# Reading an antibody interface on PurS

A glutamate sits between a proline and an isoleucine on a loop of PurS, a subunit of bacterial phosphoribosylformylglycinamidine synthase. Together with a second loop, a helix and neighboring strands, this loop forms the site for an antibody Fv.

Target sequence: MLKAYIDVTLKKSILDPQGTAVKEGLSKLGFEVETVRIGKHIEVTLNDMNRENAEKLIDEMCLKLLINPEIEVYSYRIEEE

Starting design: VH: QVQLQESGPGLVKPSETLSLTCTVSGFSVGDKFWHWVRQAPGKGLEWLGVIHPGGITNYNTPFTSRLTISVDTSKNQFSLKLSSVTAADTAVYYCARLDVKDDTHWGQGTLVTVSS VL: EIVLTQSPDFQSVTPKEKVTITCRASQSVRRNLHWYQQKPDQSPKLLIKHARILASGIPSRFSGSGSGTDFTLTINSLEAEDAATYYCQQDFQLPYTFGQGTKLEIK

Folding the sequences together gives this model.
Amino acid sequence: MLKAYIDVTLKKSILDPQGTAVKEGLSKLGFEVETVRIGKHIEVTLNDMNRENAEKLIDEMCLKLLINPEIEVYSYRIEEE
Amino acid sequence: QVQLQESGPGLVKPSETLSLTCTVSGFSVGDKFWHWVRQAPGKGLEWLGVIHPGGITNYNTPFTSRLTISVDTSKNQFSLKLSSVTAADTAVYYCARLDVKDDTHWGQGTLVTVSS
Amino acid sequence: EIVLTQSPDFQSVTPKEKVTITCRASQSVRRNLHWYQQKPDQSPKLLIKHARILASGIPSRFSGSGSGTDFTLTINSLEAEDAATYYCQQDFQLPYTFGQGTKLEIK
């Protein structure tokens, strides 16, 4: 079994209203930070396959469904389980 | 099938406003991201900006003071206005959908010449 | 802004030869790098998306590789119809940018 751990975030220049709201909340609690960005964590369990084929499959899943390529970017790692 | 077609004047005088419209068929204009890209004669491609669903825009830095991108949902169109043009703004202008999920779609391009 | 630098700027090639075009990004774009073909008086046509995924309807003689900063477009057996200008483009961040282009001509 292979497991992919996928992080999805907004592109650098894209406005993040959720991150802005969290930053404001942190400021009210006395934590001053420059920025907050909020993303998604997605875990996908795959059948056994070689790592290269797993990477191609994860890239296809991301582009077709898991992200909006217009506003989001992703990265991932794949581990054996 | 998605189709994009640019329209507008091919000749614009210096200091005036370049105005182009892209007519979209096959999709509703209001629920997609729409881009403008230009290409000066003999030169490469230059990204100008994008309008998001809901009307937020992002413009390339050199154009932030001169560029406006807008949507007209009643006509299924989006448009470009570039103010205070000079000869450096002479180019073929493309409207485009740059979402690689469904491959990209480009208009045929329209040449706009800035000349007195 | 992310600068994309292509190499070579121009190449004259014989049919059936292997052609390699490179694109170097000024900072990592991960795999957010796409390749376009543009023939004279035509709009750009997507060839390769996300560094290595062939766009719909593109012949298998085209392939792409790379990630991060160094990317390659390969044409394994050049055909006459492949004479065109080729551009890399990143959508990792705004503003989107294109490479300066690589013009291929048939010898």

All structures and binding changes here are computed predictions rather than laboratory observations. Numbering runs sequentially along each chain. Binder residues carry the label VH or VL, and unlabelled residues belong to the target. Each design is compared with its parent, the best design so far.

## The helix and the glutamate loop

What does VL R31K do in CDR-L1?

Result: It is predicted to be neutral, and the parent stays. Like arginine, lysine forms a salt bridge with helix residue D59 and a hydrogen bond to Y76, although its packing shifts from Y76 to D59. Either long, positive side chain appears to serve.

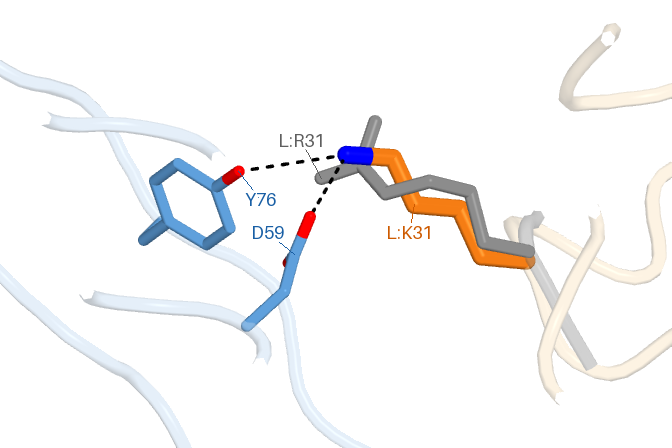
VL R31K beside D59 and Y76, with the old side chain gray, the new one orange and target residues blue. Each close-up shows one of several predicted models, with close polar atoms joined by dashes; only those that persist from model to model count as bonds in the text.

How does VH F33K fare in CDR-H1?

Result: It comes out far behind in the prediction. The parent's phenylalanine rests against E70 and I71, whereas the mutant cannot be placed reliably on the target. Lysine could in principle pair with E70, but the ring's broad nonpolar face probably matters more.

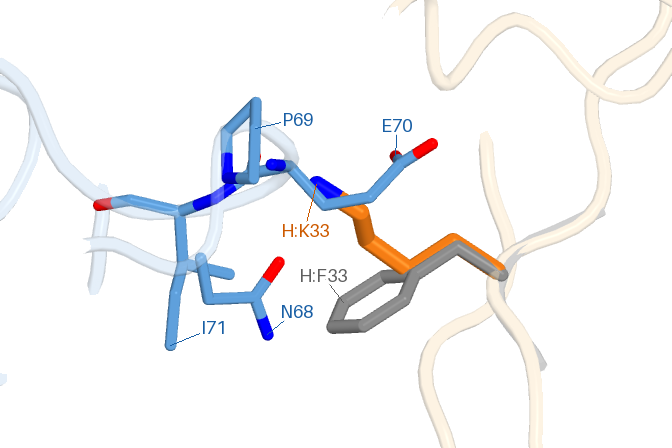
VH F33K laid onto the parent's pose, with N68, P69, E70 and I71.

## Around CDR-L3 and CDR-H3

What happens when VH H35Y in CDR-H1 accompanies VL F92D in CDR-L3?

Result: The pair is predicted to be very damaging. In the parent, VL F92 lies against V73 and VH H35 has no lasting target contact; the mutant has no dependable binding pose. A charge beside valine or crowding by tyrosine could each be responsible.

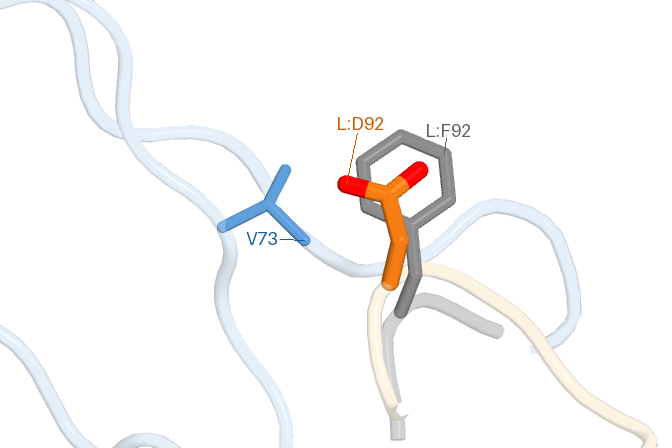
VL F92D with V73.

Does VH K101S in CDR-H3 change the picture?

Result: It is predicted to be tolerated, with no gain to carry forward. Lysine presses against P69, while serine only grazes L63 and P69. The long positive side chain seems to offer little net benefit.

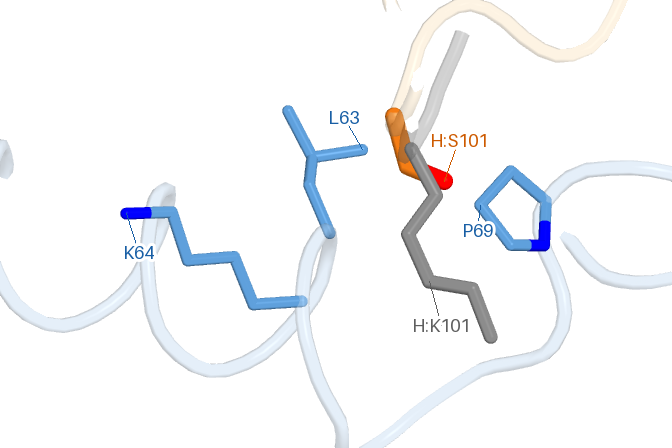
VH K101S with L63, K64 and P69.

What about VL D91L in CDR-L3?

Result: This design is expected to be a much weaker binder. The parent has a backbone hydrogen bond between VL D91 and K11, and the mutant's placement is uncertain. That bond alone does not explain a side-chain preference, but aspartate may support the loop's shape or complement the lysine's charge.

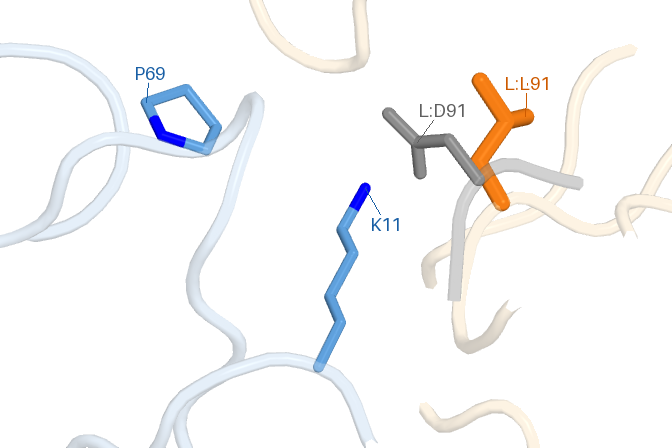
VL D91L with K11 and P69.

## Across the helix, strand and loops

How do VL R52E in CDR-L2 and VL Y96N in CDR-L3 act together?

Result: They are expected to reduce affinity sharply. In the parent, VL R52 touches K56 and forms a salt bridge with D59, while VL Y96 hydrogen-bonds to K11. No trustworthy pose emerges for the mutant. Glutamate may repel D59 and asparagine may fall short of K11, but the effects cannot be separated.

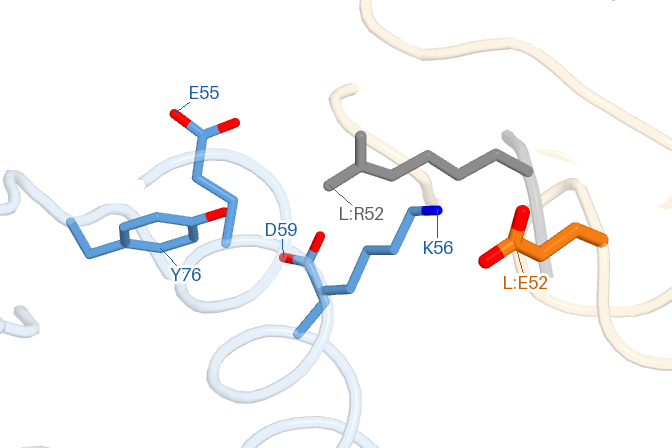
VL R52E with E55, K56, D59 and Y76.

What follows from combining VH D99P in CDR-H3 with VL F92L?

Result: The combination is predicted to be strongly deleterious. The original residues meet E70 and V73 respectively, and the new contacts cannot be assigned with confidence. Proline could distort its loop, leucine could cover V73 less well, or both.

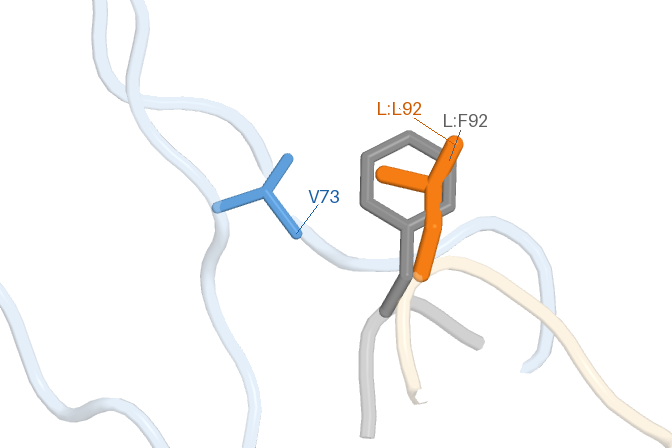
VL F92L with V73.

What does VH H35N do on its own?

Result: It comes out behind in the prediction, so the starting design remains the parent. Neither histidine nor asparagine holds a steady target contact, leaving the loss unexplained. Histidine may help support the surrounding antibody loops.

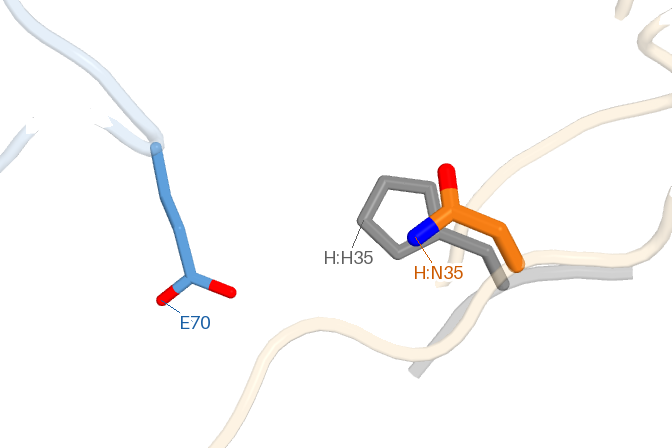
VH H35N with E70.

How does the helix receive VL I53F in CDR-L2?

Result: The mutation is predicted to be beneficial, and this design becomes the parent. Isoleucine contacts only L63, whereas phenylalanine spreads across D59, E60 and L63. The larger ring plausibly covers both the leucine and the carbon portions of the acidic side chains.

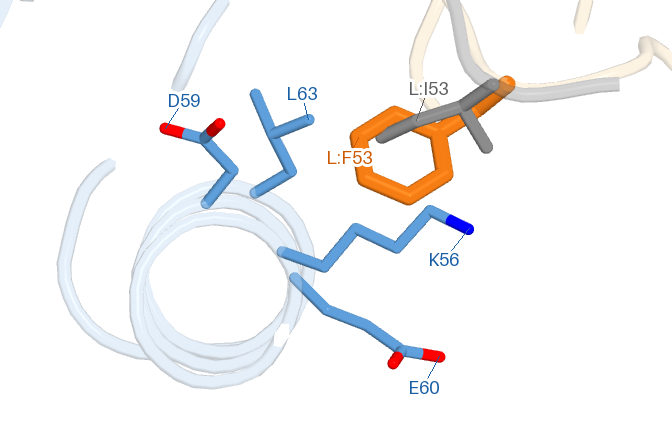
VL I53F with K56, D59, E60 and L63.

## CDR-H3 at the glutamate loop

What comes of pairing VH D99N with VH K101D?

Result: The pair is expected to enhance affinity, and both mutations pass into the new parent. VH D99 holds a negative charge close to E70; asparagine keeps the packing, removes that charge and adds a hydrogen bond to E70. VH D101 leans on P69 as lysine does. Relief of repulsion is a likely explanation, though this design alone cannot divide the credit.

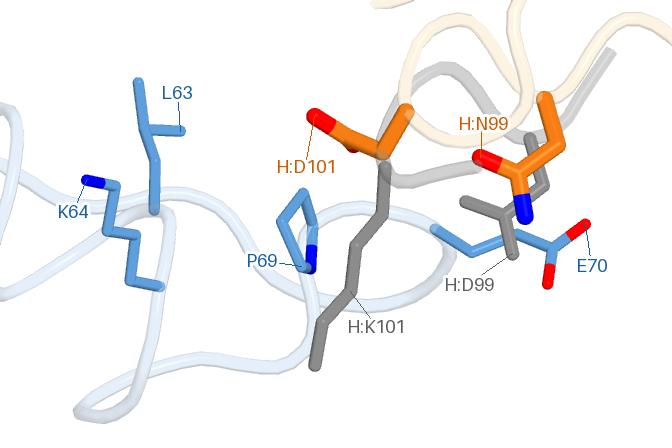
VH D99N and VH K101D with L63, K64, P69 and E70.

What if VH N99D restores the aspartate while VH D101 stays?

Result: The design falls far behind in the prediction, so asparagine is kept. The hydrogen bond to E70 gives way to a close approach of like charges. Elsewhere, VL Q93 gains contact with K12, but packing is lost between VH F33 and I14, VH D101 and P69, and VL R31 and D59. This comparison isolates VH position 99 and suggests that repulsion there unsettles the wider interface.

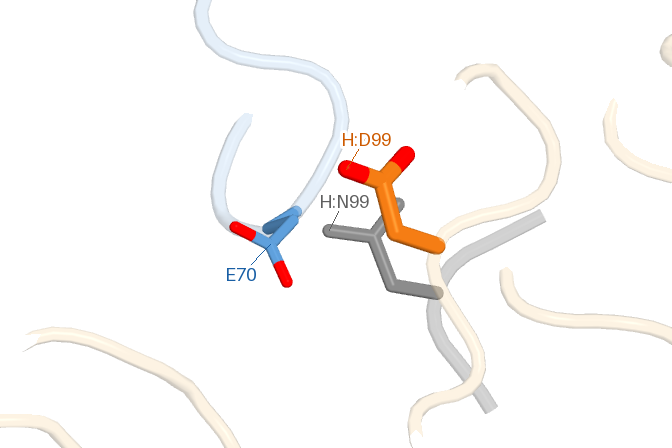
VH N99D with E70.

## VL from the lysine loop to the helix

Where does VL N32V in CDR-L1 lead?

Result: It is predicted to be highly damaging. Asparagine merely brushes K11 and V73, yet the valine design finds no convincing pose. Such light contacts do not account for the loss; a branched, nonpolar side chain may disturb the local loop structure.

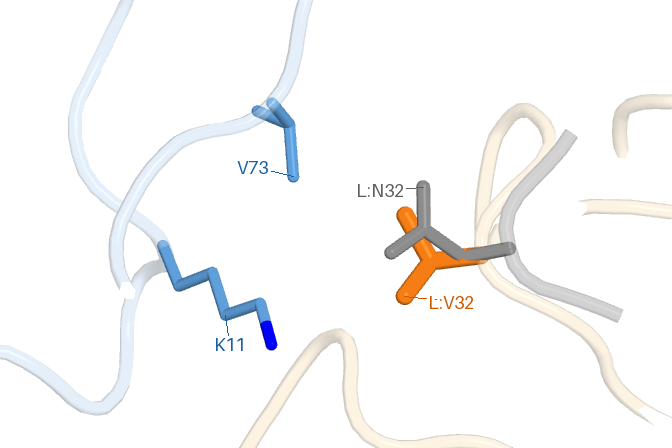
VL N32V with K11 and V73.

How does VL F53I combine with VL L94Y in CDR-L3?

Result: A much weaker binder is expected. The parent sets VL F53 against the helix and VL L94 against S13, while the mutant's arrangement is unresolved. Isoleucine is already the less favored choice at VL position 53, so the tyrosine's share of the loss is unknown.

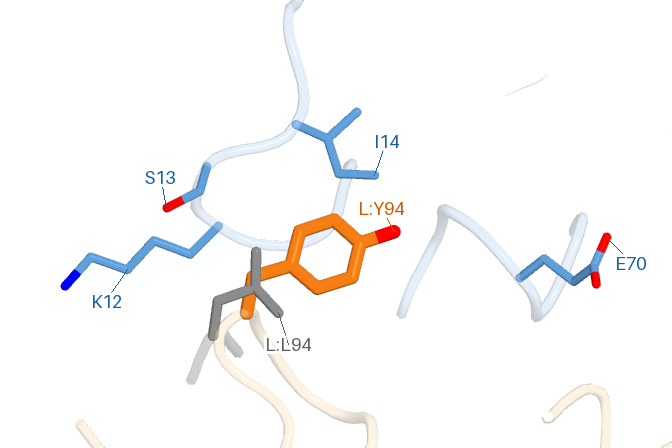
VL L94Y with K12, S13, I14 and E70.

And VL L94D alone?

Result: It is predicted to be advantageous and joins the parent. Aspartate keeps leucine's contact with S13, and VH H52 in CDR-H2 now meets that serine too. A small polar side chain may suit this polar loop, although no new salt bridge to K11 or K12 appears.

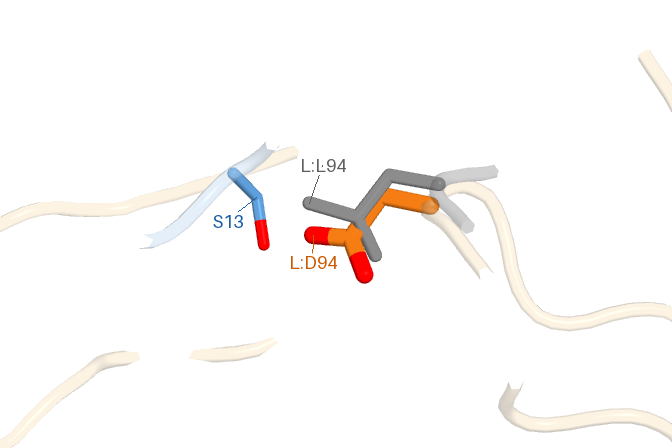
VL L94D with S13.

What is the effect of VL R31I?

Result: It is expected to reduce affinity greatly, and arginine stays. Isoleucine touches L63 and Y74 but gives up the salt bridge with D59 and the hydrogen bond to Y76. VL R52 also loses its hydrogen bond to the E55 backbone, and VL F53 no longer rests on D59. Since lysine is tolerated, reach and positive charge seem to be what count.

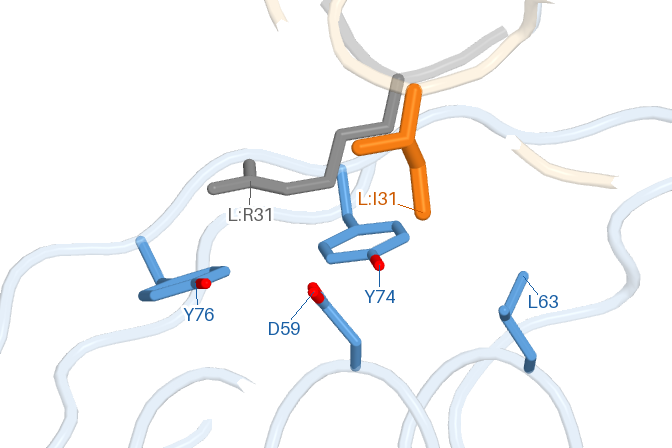
VL R31I with D59, L63, Y74 and Y76.

## The whole interface

The best design carries VH D99N, VH K101D, VL I53F and VL L94D. It comes out far ahead of the start in the prediction, with a confidently modelled interface.

Final design: VH: QVQLQESGPGLVKPSETLSLTCTVSGFSVGDKFWHWVRQAPGKGLEWLGVIHPGGITNYNTPFTSRLTISVDTSKNQFSLKLSSVTAADTAVYYCARLNVDDDTHWGQGTLVTVSS VL: EIVLTQSPDFQSVTPKEKVTITCRASQSVRRNLHWYQQKPDQSPKLLIKHARFLASGIPSRFSGSGSGTDFTLTINSLEAEDAATYYCQQDFQDPYTFGQGTKLEIK

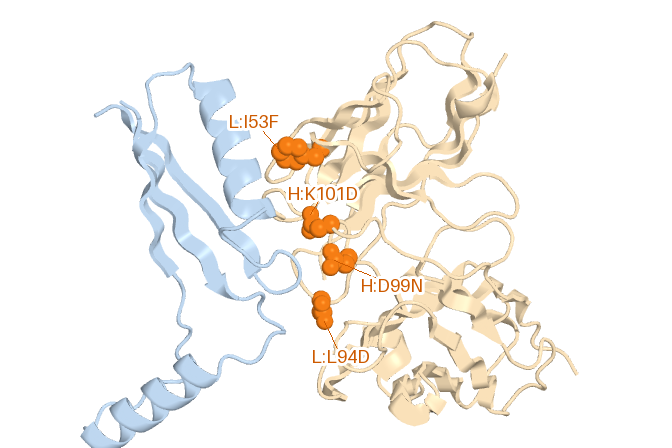
The final complex, with the target pale blue, the binder pale orange and side chains that differ from the start as orange spheres.

At the helix, the predictions favor a long positive side chain at VL position 31 facing D59 and an aromatic ring at VL position 53 reaching L63. The best design also keeps VL R52 paired with D59 and VL F92 against V73, though neither is varied alone. At the loops, the predictions favor phenylalanine at VH position 33 against I14, E70 and I71, a neutral amide at VH position 99 beside E70, and aspartate at VL position 94 beside S13. VH position 101 appears more permissive.

They argue against a negative charge at VH position 99, lysine at VH position 33 and a short nonpolar residue at VL position 31. They also favor retaining VH H35, VL N32 and VL D91, whose modest contacts understate the predicted cost of the replacements tried.